The target, a HIT domain-containing protein from Pseudomonadota: MPPIHAVNTAADFALDPRLENDSALIENLPLCQLRKIYCDDVPWFLLVPRVQNISEITHLSPAQQIQLMSEIADVSARIQKEYTPDKMNIAALGNVVAQLHVHIIGRYHTDAAWPKPIWGIITPRPPA

The starting design, a 91-residue minibinder: SERERLLQEIRDAIDELREIARKDPKFREDAQVVARYLYNKVEKPVNAGETLSVDRLRIRLKNARRAIDYFNSGGKSGDEGIAAAIRALRQ

Predicted starting complex, target first:
Amino acid sequence: MPPIHAVNTAADFALDPRLENDSALIENLPLCQLRKIYCDDVPWFLLVPRVQNISEITHLSPAQQIQLMSEIADVSARIQKEYTPDKMNIAALGNVVAQLHVHIIGRYHTDAAWPKPIWGIITPRPPA
Amino acid sequence: SERERLLQEIRDAIDELREIARKDPKFREDAQVVARYLYNKVEKPVNAGETLSVDRLRIRLKNARRAIDYFNSGGKSGDEGIAAAIRALRQ
């Protein structure tokens, strides 16, 4: 049993400063902060579960994993309606910032990275 | 307003793509495809009464300008990604 998932609460959650630097908080969903990356190239959002000390989806409880997927789907639908992208990309990498965060990105045939993933090509541009 | 300024810049970009299609046999079909794509994604919904957000318009304008720069450079500016993107639009 992964008891770590059972004891983590929103009260102990702290957002990694690098995620905070690159994005603005849009909304608190039941599990995640929904954040928008500062980016003019593609609509780029993060879902960050408000759970302390997790770096993988499997560190969440099964109920939290289901809730995360529900929030991914809801945000994806909202982005599709608002931005009419040609494709959605959804990814959790964590190689630089280990705190679990899920990228939800609207992609365009004409965007700067198509057909490659955005990494290394499109980057956040925080305000000065 | 910023929204109205961005809309006008996108309309100007669509007109520029149509001009490229008229003048440049090398890029005629590609420029026509990109112009139609942008018209359908921006101008058509606005003509139908939709209000598109400033953020959405900024993204569309930046993408349009990348395509125009590629064509105006004779296909030298940008990387193979731009060429692949244009081919994807033709599918």
């Amino acid at each position: 049993m992964p008891p770590i998932h059972a004891v983590n609460t929103a009260a102990d959650f702290a957002l990694d400063p690098r995620l905070e630097n690159d994005s603005a908080l849009i909304e608190n969903l039941p599990l995640c902060q929904l954040r928008k990356i500062y980016c003019d190239d593609v609509p780029w959002f993060l879902l960050v579960p408000r759970v302390q000390n997790i770096s993988e989806i499997t560190h969440l409880s099964p109920a939290q994993q289901i809730q995360l997927m529900s929030e991914i789907a809801d945000v994806s639908a909202r982005i599709q309606k608002e931005y009419t992208p040609d494709k959605m990309n959804i990814a959790a990498l964590g190689n630089v910032v280990a705190q679990l965060h899920v990228h939800i990105i609207g992609r365009y045939h004409t965007d700067a990275a198509w057909p490659k993933p955005i990494w290394g090509i499109i980057t956040p541009r925080p305000p000065a | 307003s910023e929204r109205e300024r961005l809309l006008q810049e996108i309309r100007d970009a669509i007109d520029e793509l149509r001009e490229i299609a008229r003048k440049d046999p090398k890029f005629r079909e590609d420029a026509q495809v990109v112009a139609r794509y942008l018209y359908n994604k921006v101008e058509k919904p606005v003509n139908a009464g939709e209000t598109l957000s400033v953020d959405r318009l900024r993204i569309r304008l930046k993408n349009a300008r990348r395509a125009i720069d590629y064509f105006n450079s004779g296909g030298k500016s940008g990387d193979e990604g731009i060429a692949a993107a244009i081919r994807a639009l033709r599918q």

The site lay mostly on the target's loops. It included an acidic pair at D40 and D41, a largely hydrophobic patch formed by V42, P43, Y83 and Y108, the polar residues E82, T84 and D86, and a loop stretch from H109 to W114.

Helix 3 of the binder supplied most of the starting interface, with I59 on the hydrophobic patch. Helix 2 reached the target's D86, and helix 4 rested against its H109. None of these binders was made or tested in a lab, so every structure and outcome here is a prediction. Each mutant was built from the best design so far, called the parent, and compared with it.

The predicted effect of I82P on binding, judged against the starting design, was an improvement. In this binder loop, isoleucine had made no steady contact, and proline only grazed the target's H109 and T110. Elsewhere, binder R66 settled against target D111, while binder A88 left H109. These small shifts hardly explain the gain, though proline may have helped by stiffening the loop. This mutant became the parent.

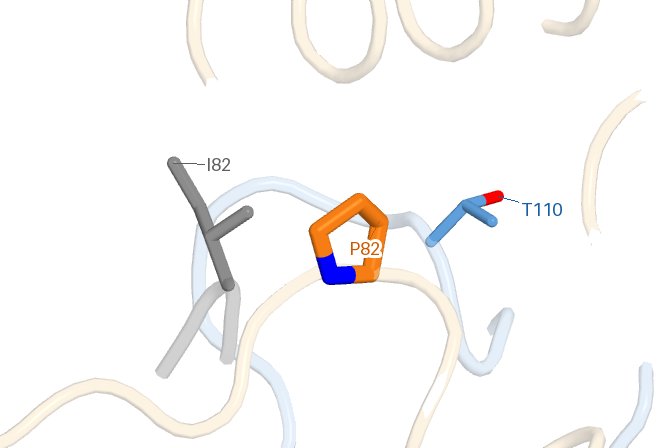
I82P near target T110, with the old binder laid onto the new pose, the old side chain in gray, the new one in orange and the target in blue. Here and below, any dashes link polar atoms that lie close in one sampled model; some don't hold up in repeat predictions, and the text doesn't count them.

For N63R+R66G, the computed verdict was a severely impaired binder. In the parent's helix 3, N63 had leaned on target T110, while R66 hydrogen-bonded to the backbone of T110 and D111 and lay against D111 and A112. The mutant could not be placed reliably on the target. Glycine cannot replace those side-chain bonds and tends to loosen helices, but the bulky arginine at 63 could share the blame.

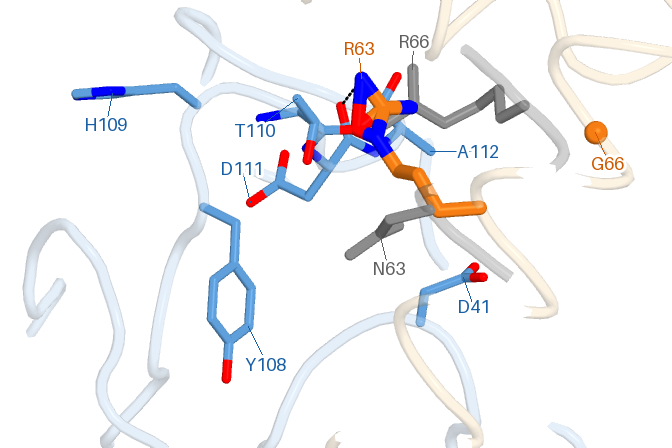
N63R+R66G beside target D41 and the stretch from Y108 to A112.

K62S+L89R was predicted to bind worse than the parent. On helix 3, K62 had lain along the target's D40 and D41 and formed a salt bridge to D41, whereas serine offered only a hydrogen bond to D41. On helix 4, arginine kept leucine's contact with target H109. Binder N63 also gained a bond to the backbone of target D111. The shorter reach at 62 or the new charge at 89 could have caused the loss.

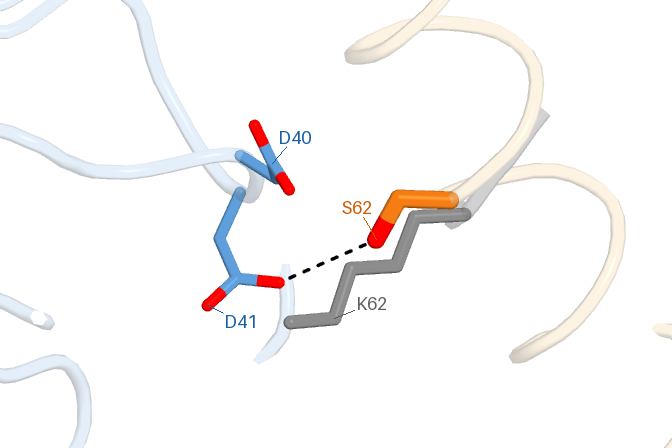
K62S next to the target's D40 and D41.

The modelled effect of N63S was a reduction in binding. Serine kept this helix 3 position against target T110 and added hydrogen bonds to that residue's backbone and side chain. The contacts therefore do not explain the result, a reminder that extra hydrogen bonds need not make a better interface.

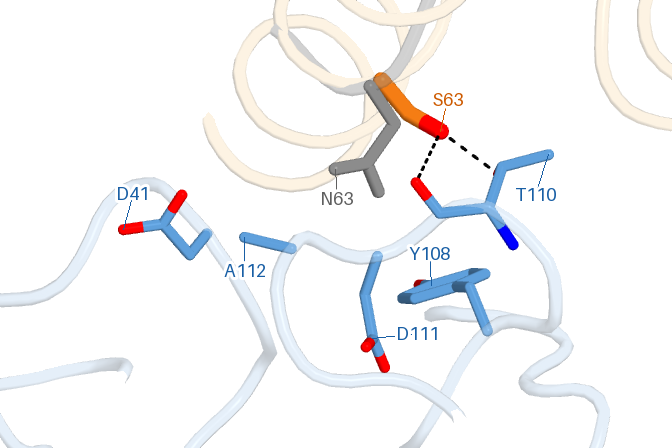
N63S among the target's D41, Y108, T110, D111 and A112.

The verdict on A85D+L89I was a large predicted loss of binding. Both helix 4 positions had touched target H109, with A85 also meeting W114, and the mutant had no dependable pose. Burying a charged aspartate where a small methyl group had fitted is plausibly costly, though the differently branched isoleucine may have contributed too.

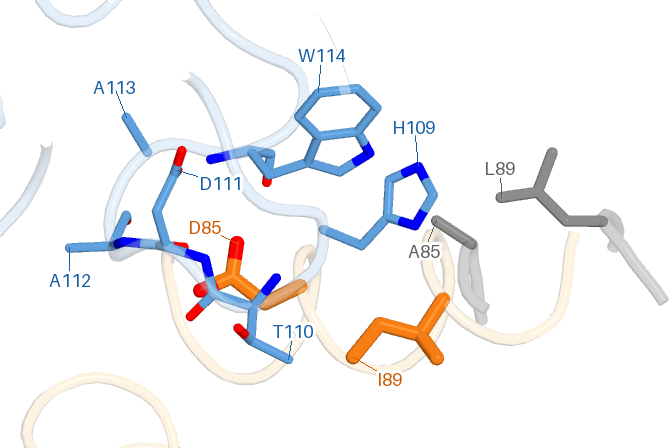
A85D+L89I laid onto the parent's pose, beside target residues H109 to W114.

S53A+I59T was expected to bind far worse. The binder's loop residue S53 had hydrogen-bonded to target E82, and I59 on helix 3 had nestled among the target's D40, V42, P43, Y83 and Y108. Where the mutant would sit was uncertain. Alanine lacks serine's hydroxyl, and threonine is smaller and more polar than isoleucine, so either edit could have removed something important.

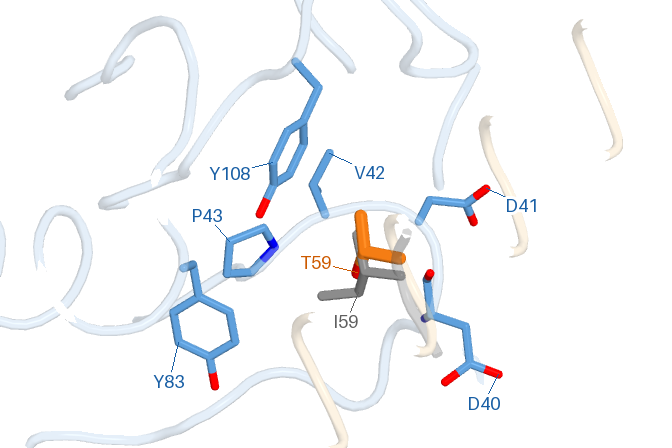
I59T laid onto the parent's pose, among target residues D40 to P43, Y83 and Y108.

Judged against the parent, A85L reduced predicted binding. The larger side chain on helix 4 still met target H109 but exchanged W114 for T110. Binder L89 lost its contact with H109, and binder Y37 no longer rested against target D86 and T110. Leucine seems to have wedged its neighbors away, suggesting that this spot suits a small residue.

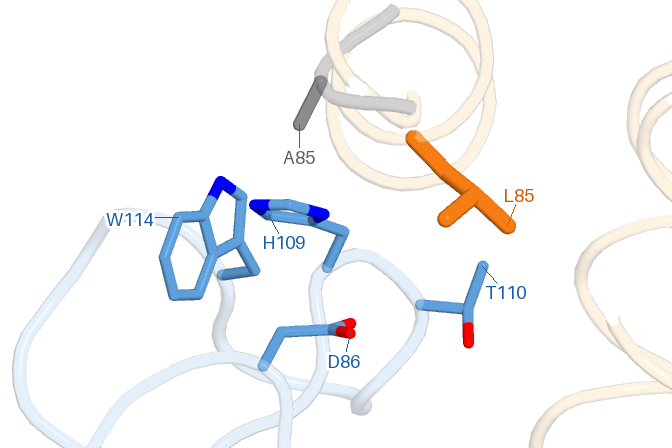
A85L with the target's D86, H109, T110 and W114.

R66M came out as an impaired binder in the predictions, and its placement on the target was unclear. Methionine is long and flexible, but its side chain cannot donate the hydrogen bonds that arginine had made from helix 3 to the backbone of target T110 and D111. Losing those bonds would fit both this result and the earlier mutant with glycine here.

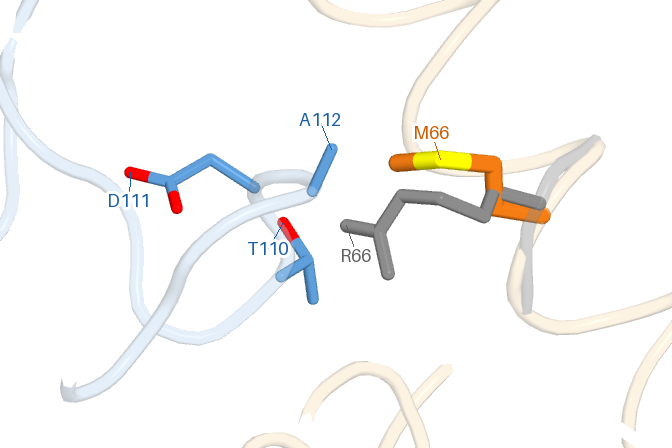
R66M beside the target's T110, D111 and A112.

R56L was predicted to bind better. On helix 3, arginine had hydrogen-bonded to the backbone of target E82 and touched Y83 and T84, while leucine kept only the contact with Y83. Binder D55 also lost its salt bridge to target K36 and its hydrogen bond to Y83. Lost contacts alone cannot explain a gain, but a compact hydrophobic group may sit against a tyrosine ring at less cost than a flexible, charged one. R56L joined I82P in the parent.

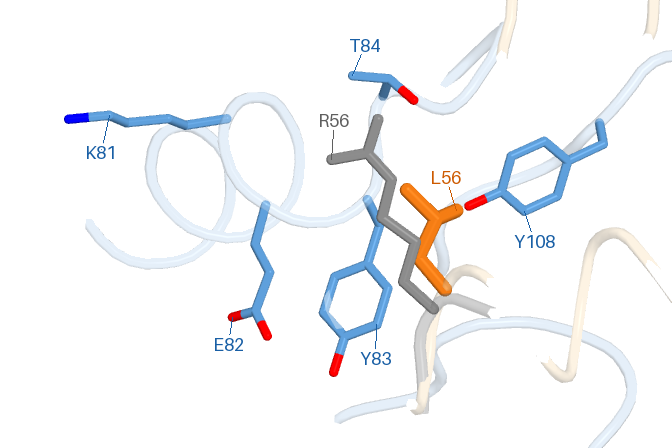
R56L with target residues K81 to T84 and Y108.

The computed effect of R60F+N63Q, both on helix 3, was an improvement in binding. Phenylalanine gave up arginine's hydrogen bonds to target T84 but stayed against Y108, and binder K41 picked up a bond to the T84 backbone. Asparagine at 63 had only touched target T110. The longer glutamine hydrogen-bonded to it and also reached Y108 and D111, while binder D55 slipped off target Y83. Aromatic contact and longer polar reach are both plausible benefits, but neither edit was tried alone. Both were carried forward.

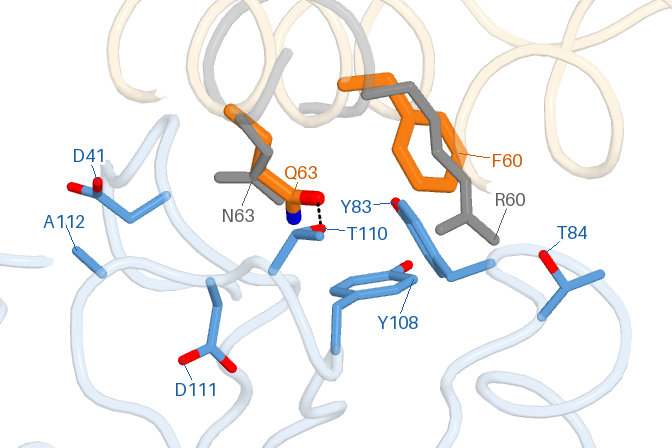
R60F+N63Q among the target's D41, Y83, T84, Y108, T110 and D111.

For L38F+K62N, the predicted verdict was an improved binder. On helix 2, phenylalanine reached target T110, where leucine had made no lasting contact. On helix 3, asparagine replaced lysine's salt bridge with hydrogen bonds to target D41 and the backbone of D40. Nearby, binder Q63 gained a bond to the D41 backbone, binder R66 lay against target D111, and binder I59 traded target Y108 for D40. Together the edits appeared to tighten the fit to both target loops, and both entered the parent.

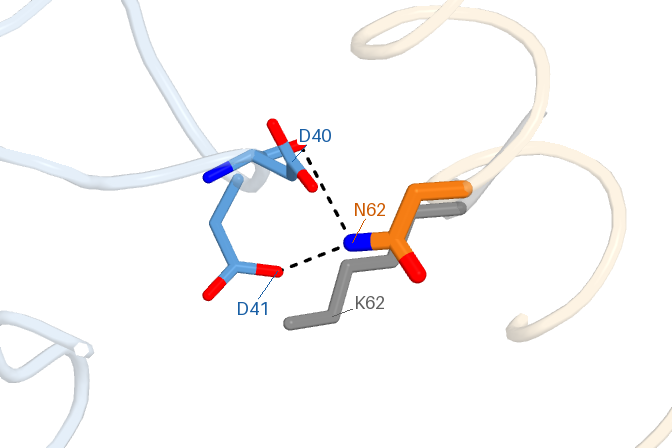
K62N beside the target's D40 and D41.

K41L+Q63N bound far worse in the predictions. On helix 2, K41 had made a salt bridge to target D86 and a hydrogen bond to the T84 backbone, whereas leucine merely brushed T84. Shortening position 63 preserved contact with target T110 but lost Y108, D111 and the hydrogen bonds to D41 and T110. Binder R66 gained a salt bridge to D41 while losing its bond to the D111 backbone. Both edits stripped away polar links, so the damage cannot be assigned to just one.

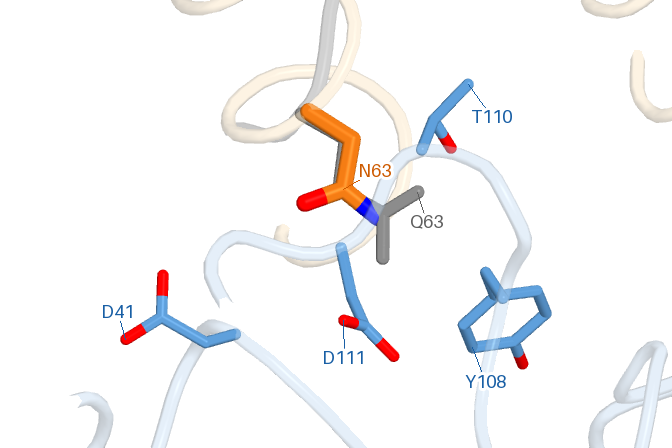
Q63N with the target's D41, Y108, T110 and D111.

The effect of Y37Q+K41Y was a large reduction in modelled binding. Glutamine at 37 on helix 2 still touched target T110 but lost D86. One turn along, the new tyrosine hydrogen-bonded to D86 and the backbone of target H109 and touched Y108 and T110, at the expense of lysine's salt bridge and its bond to target T84. The binder's N62, Q63 and R66 all lost contacts as well. Moving the tyrosine may thus have unsettled helix 3, however well connected the new ring looked.

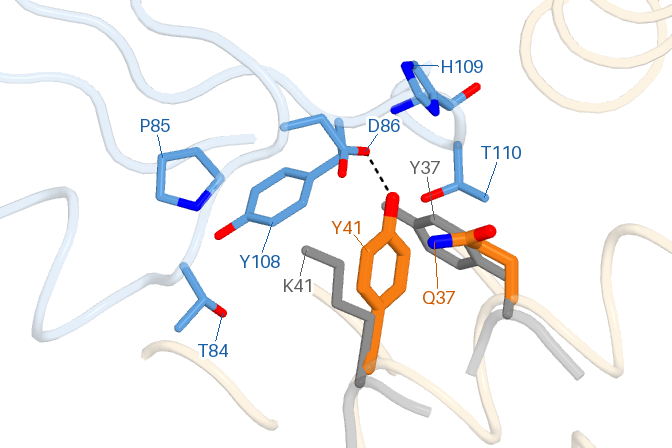
Y37Q+K41Y beside target residues T84 to D86 and Y108 to T110.

The reversion F38L received a computed verdict of weaker binding. Leucine on helix 2 again fell short of target T110, and binder Q63 lost its bond to the backbone of target D41, although binder I59 regained target Y108. This mutant isolated one half of the earlier L38F+K62N pair and indicated that the phenylalanine contributed in its own right.

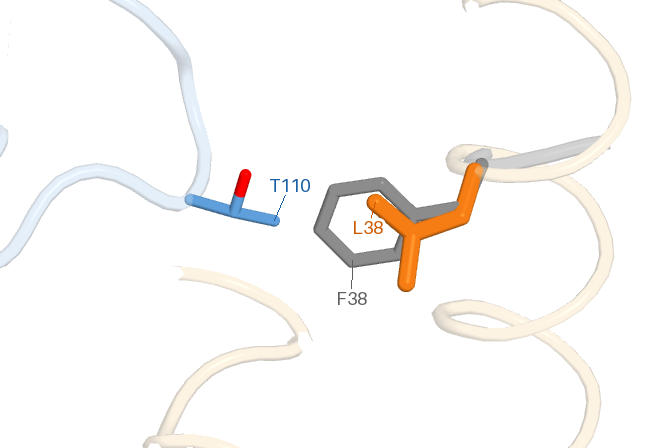
F38L near the target's T110.

N62H was expected to bind about as well as the parent. Histidine on helix 3 rested against the target's D40 and D41 in place of asparagine's hydrogen bonds. Binder S53 gained a bond to target E82, and binder I59 lost touch with D40. The exchanges seem to have balanced out, and the parent kept N62.

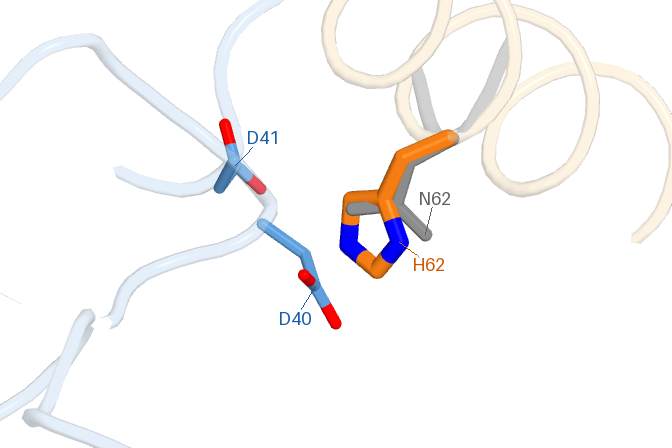
N62H next to the target's D40 and D41.

Against the parent, F60V+P82E sharply reduced predicted binding. Valine on helix 3 lost phenylalanine's contact with target Y108, and glutamate in the binder's loop lost proline's light touch on target H109 and T110. Binder A85 also came away from H109. New contacts from the binder's K41 and I59 to Y108, and from its S53 to the target's own E82, did not compensate. The missing ring, a looser loop or both could have been responsible.

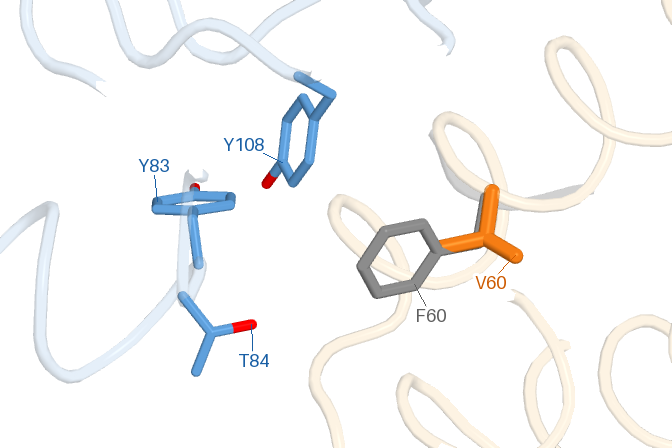
F60V with the target's Y83, T84 and Y108.

For F38I+L56F, the modelled verdict was an impaired binder. Isoleucine on helix 2 lost target T110, while phenylalanine on helix 3 kept leucine's contact with target Y83, and binder I59 picked up target Y108. The resemblance to F38L suggests that losing the ring at 38 was costly, which leaves the effect of L56F itself unresolved.

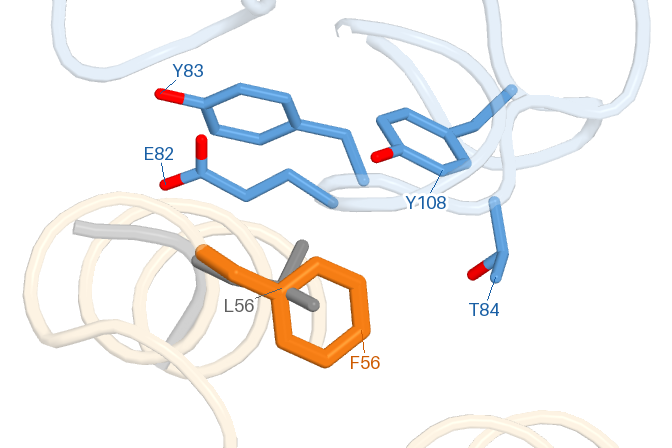
L56F among the target's E82, Y83, T84 and Y108.

The best design overall carried L38F+R56L+R60F+K62N+N63Q+I82P. It was predicted to bind far better than the starting design, and its interface was modelled with confidence.

Its sequence: SERERLLQEIRDAIDELREIARKDPKFREDAQVVARYFYNKVEKPVNAGETLSVDLLRIFLNQARRAIDYFNSGGKSGDEGPAAAIRALRQ

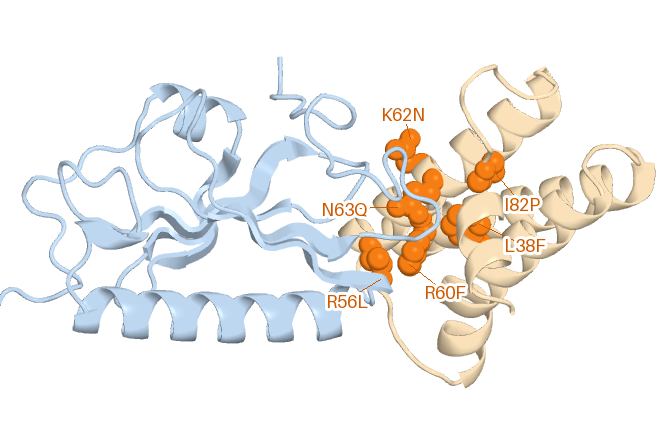
The final complex, with the target in pale blue, the binder in pale orange and the side chains that differ from the start as orange spheres.

Against this target, the predictions favored a hydrophobic center on the binder's helix 3: L56 against target Y83, I59 across D40 to P43 and Y83, and an aromatic F60 against Y108. Around that center they favored polar side chains able to reach the target's loop backbones, with binder Q63 spanning target D41 and T110, and binder R66 bonding to T110 and D111. Binder position 62 accepted either asparagine or histidine, so facing the acidic pair did not demand a lysine.

On the binder's helix 2, the favored arrangement was Y37 and a positively charged K41 at target D86, with the ring of F38 on target T110. On helix 4 it was a small A85 and a hydrophobic L89 against target H109, with proline at 82 in the preceding loop.

Single edits argued against leucine at binder positions 38 and 85, serine at 63 and methionine at 66. Paired edits suggested, less directly, avoiding smaller side chains at 59 and 60, a charge at 85 and the loss of lysine at 41. Extra hydrogen bonds alone were a poor guide to predicted binding, which seemed to depend more on side chains having the right size and reach.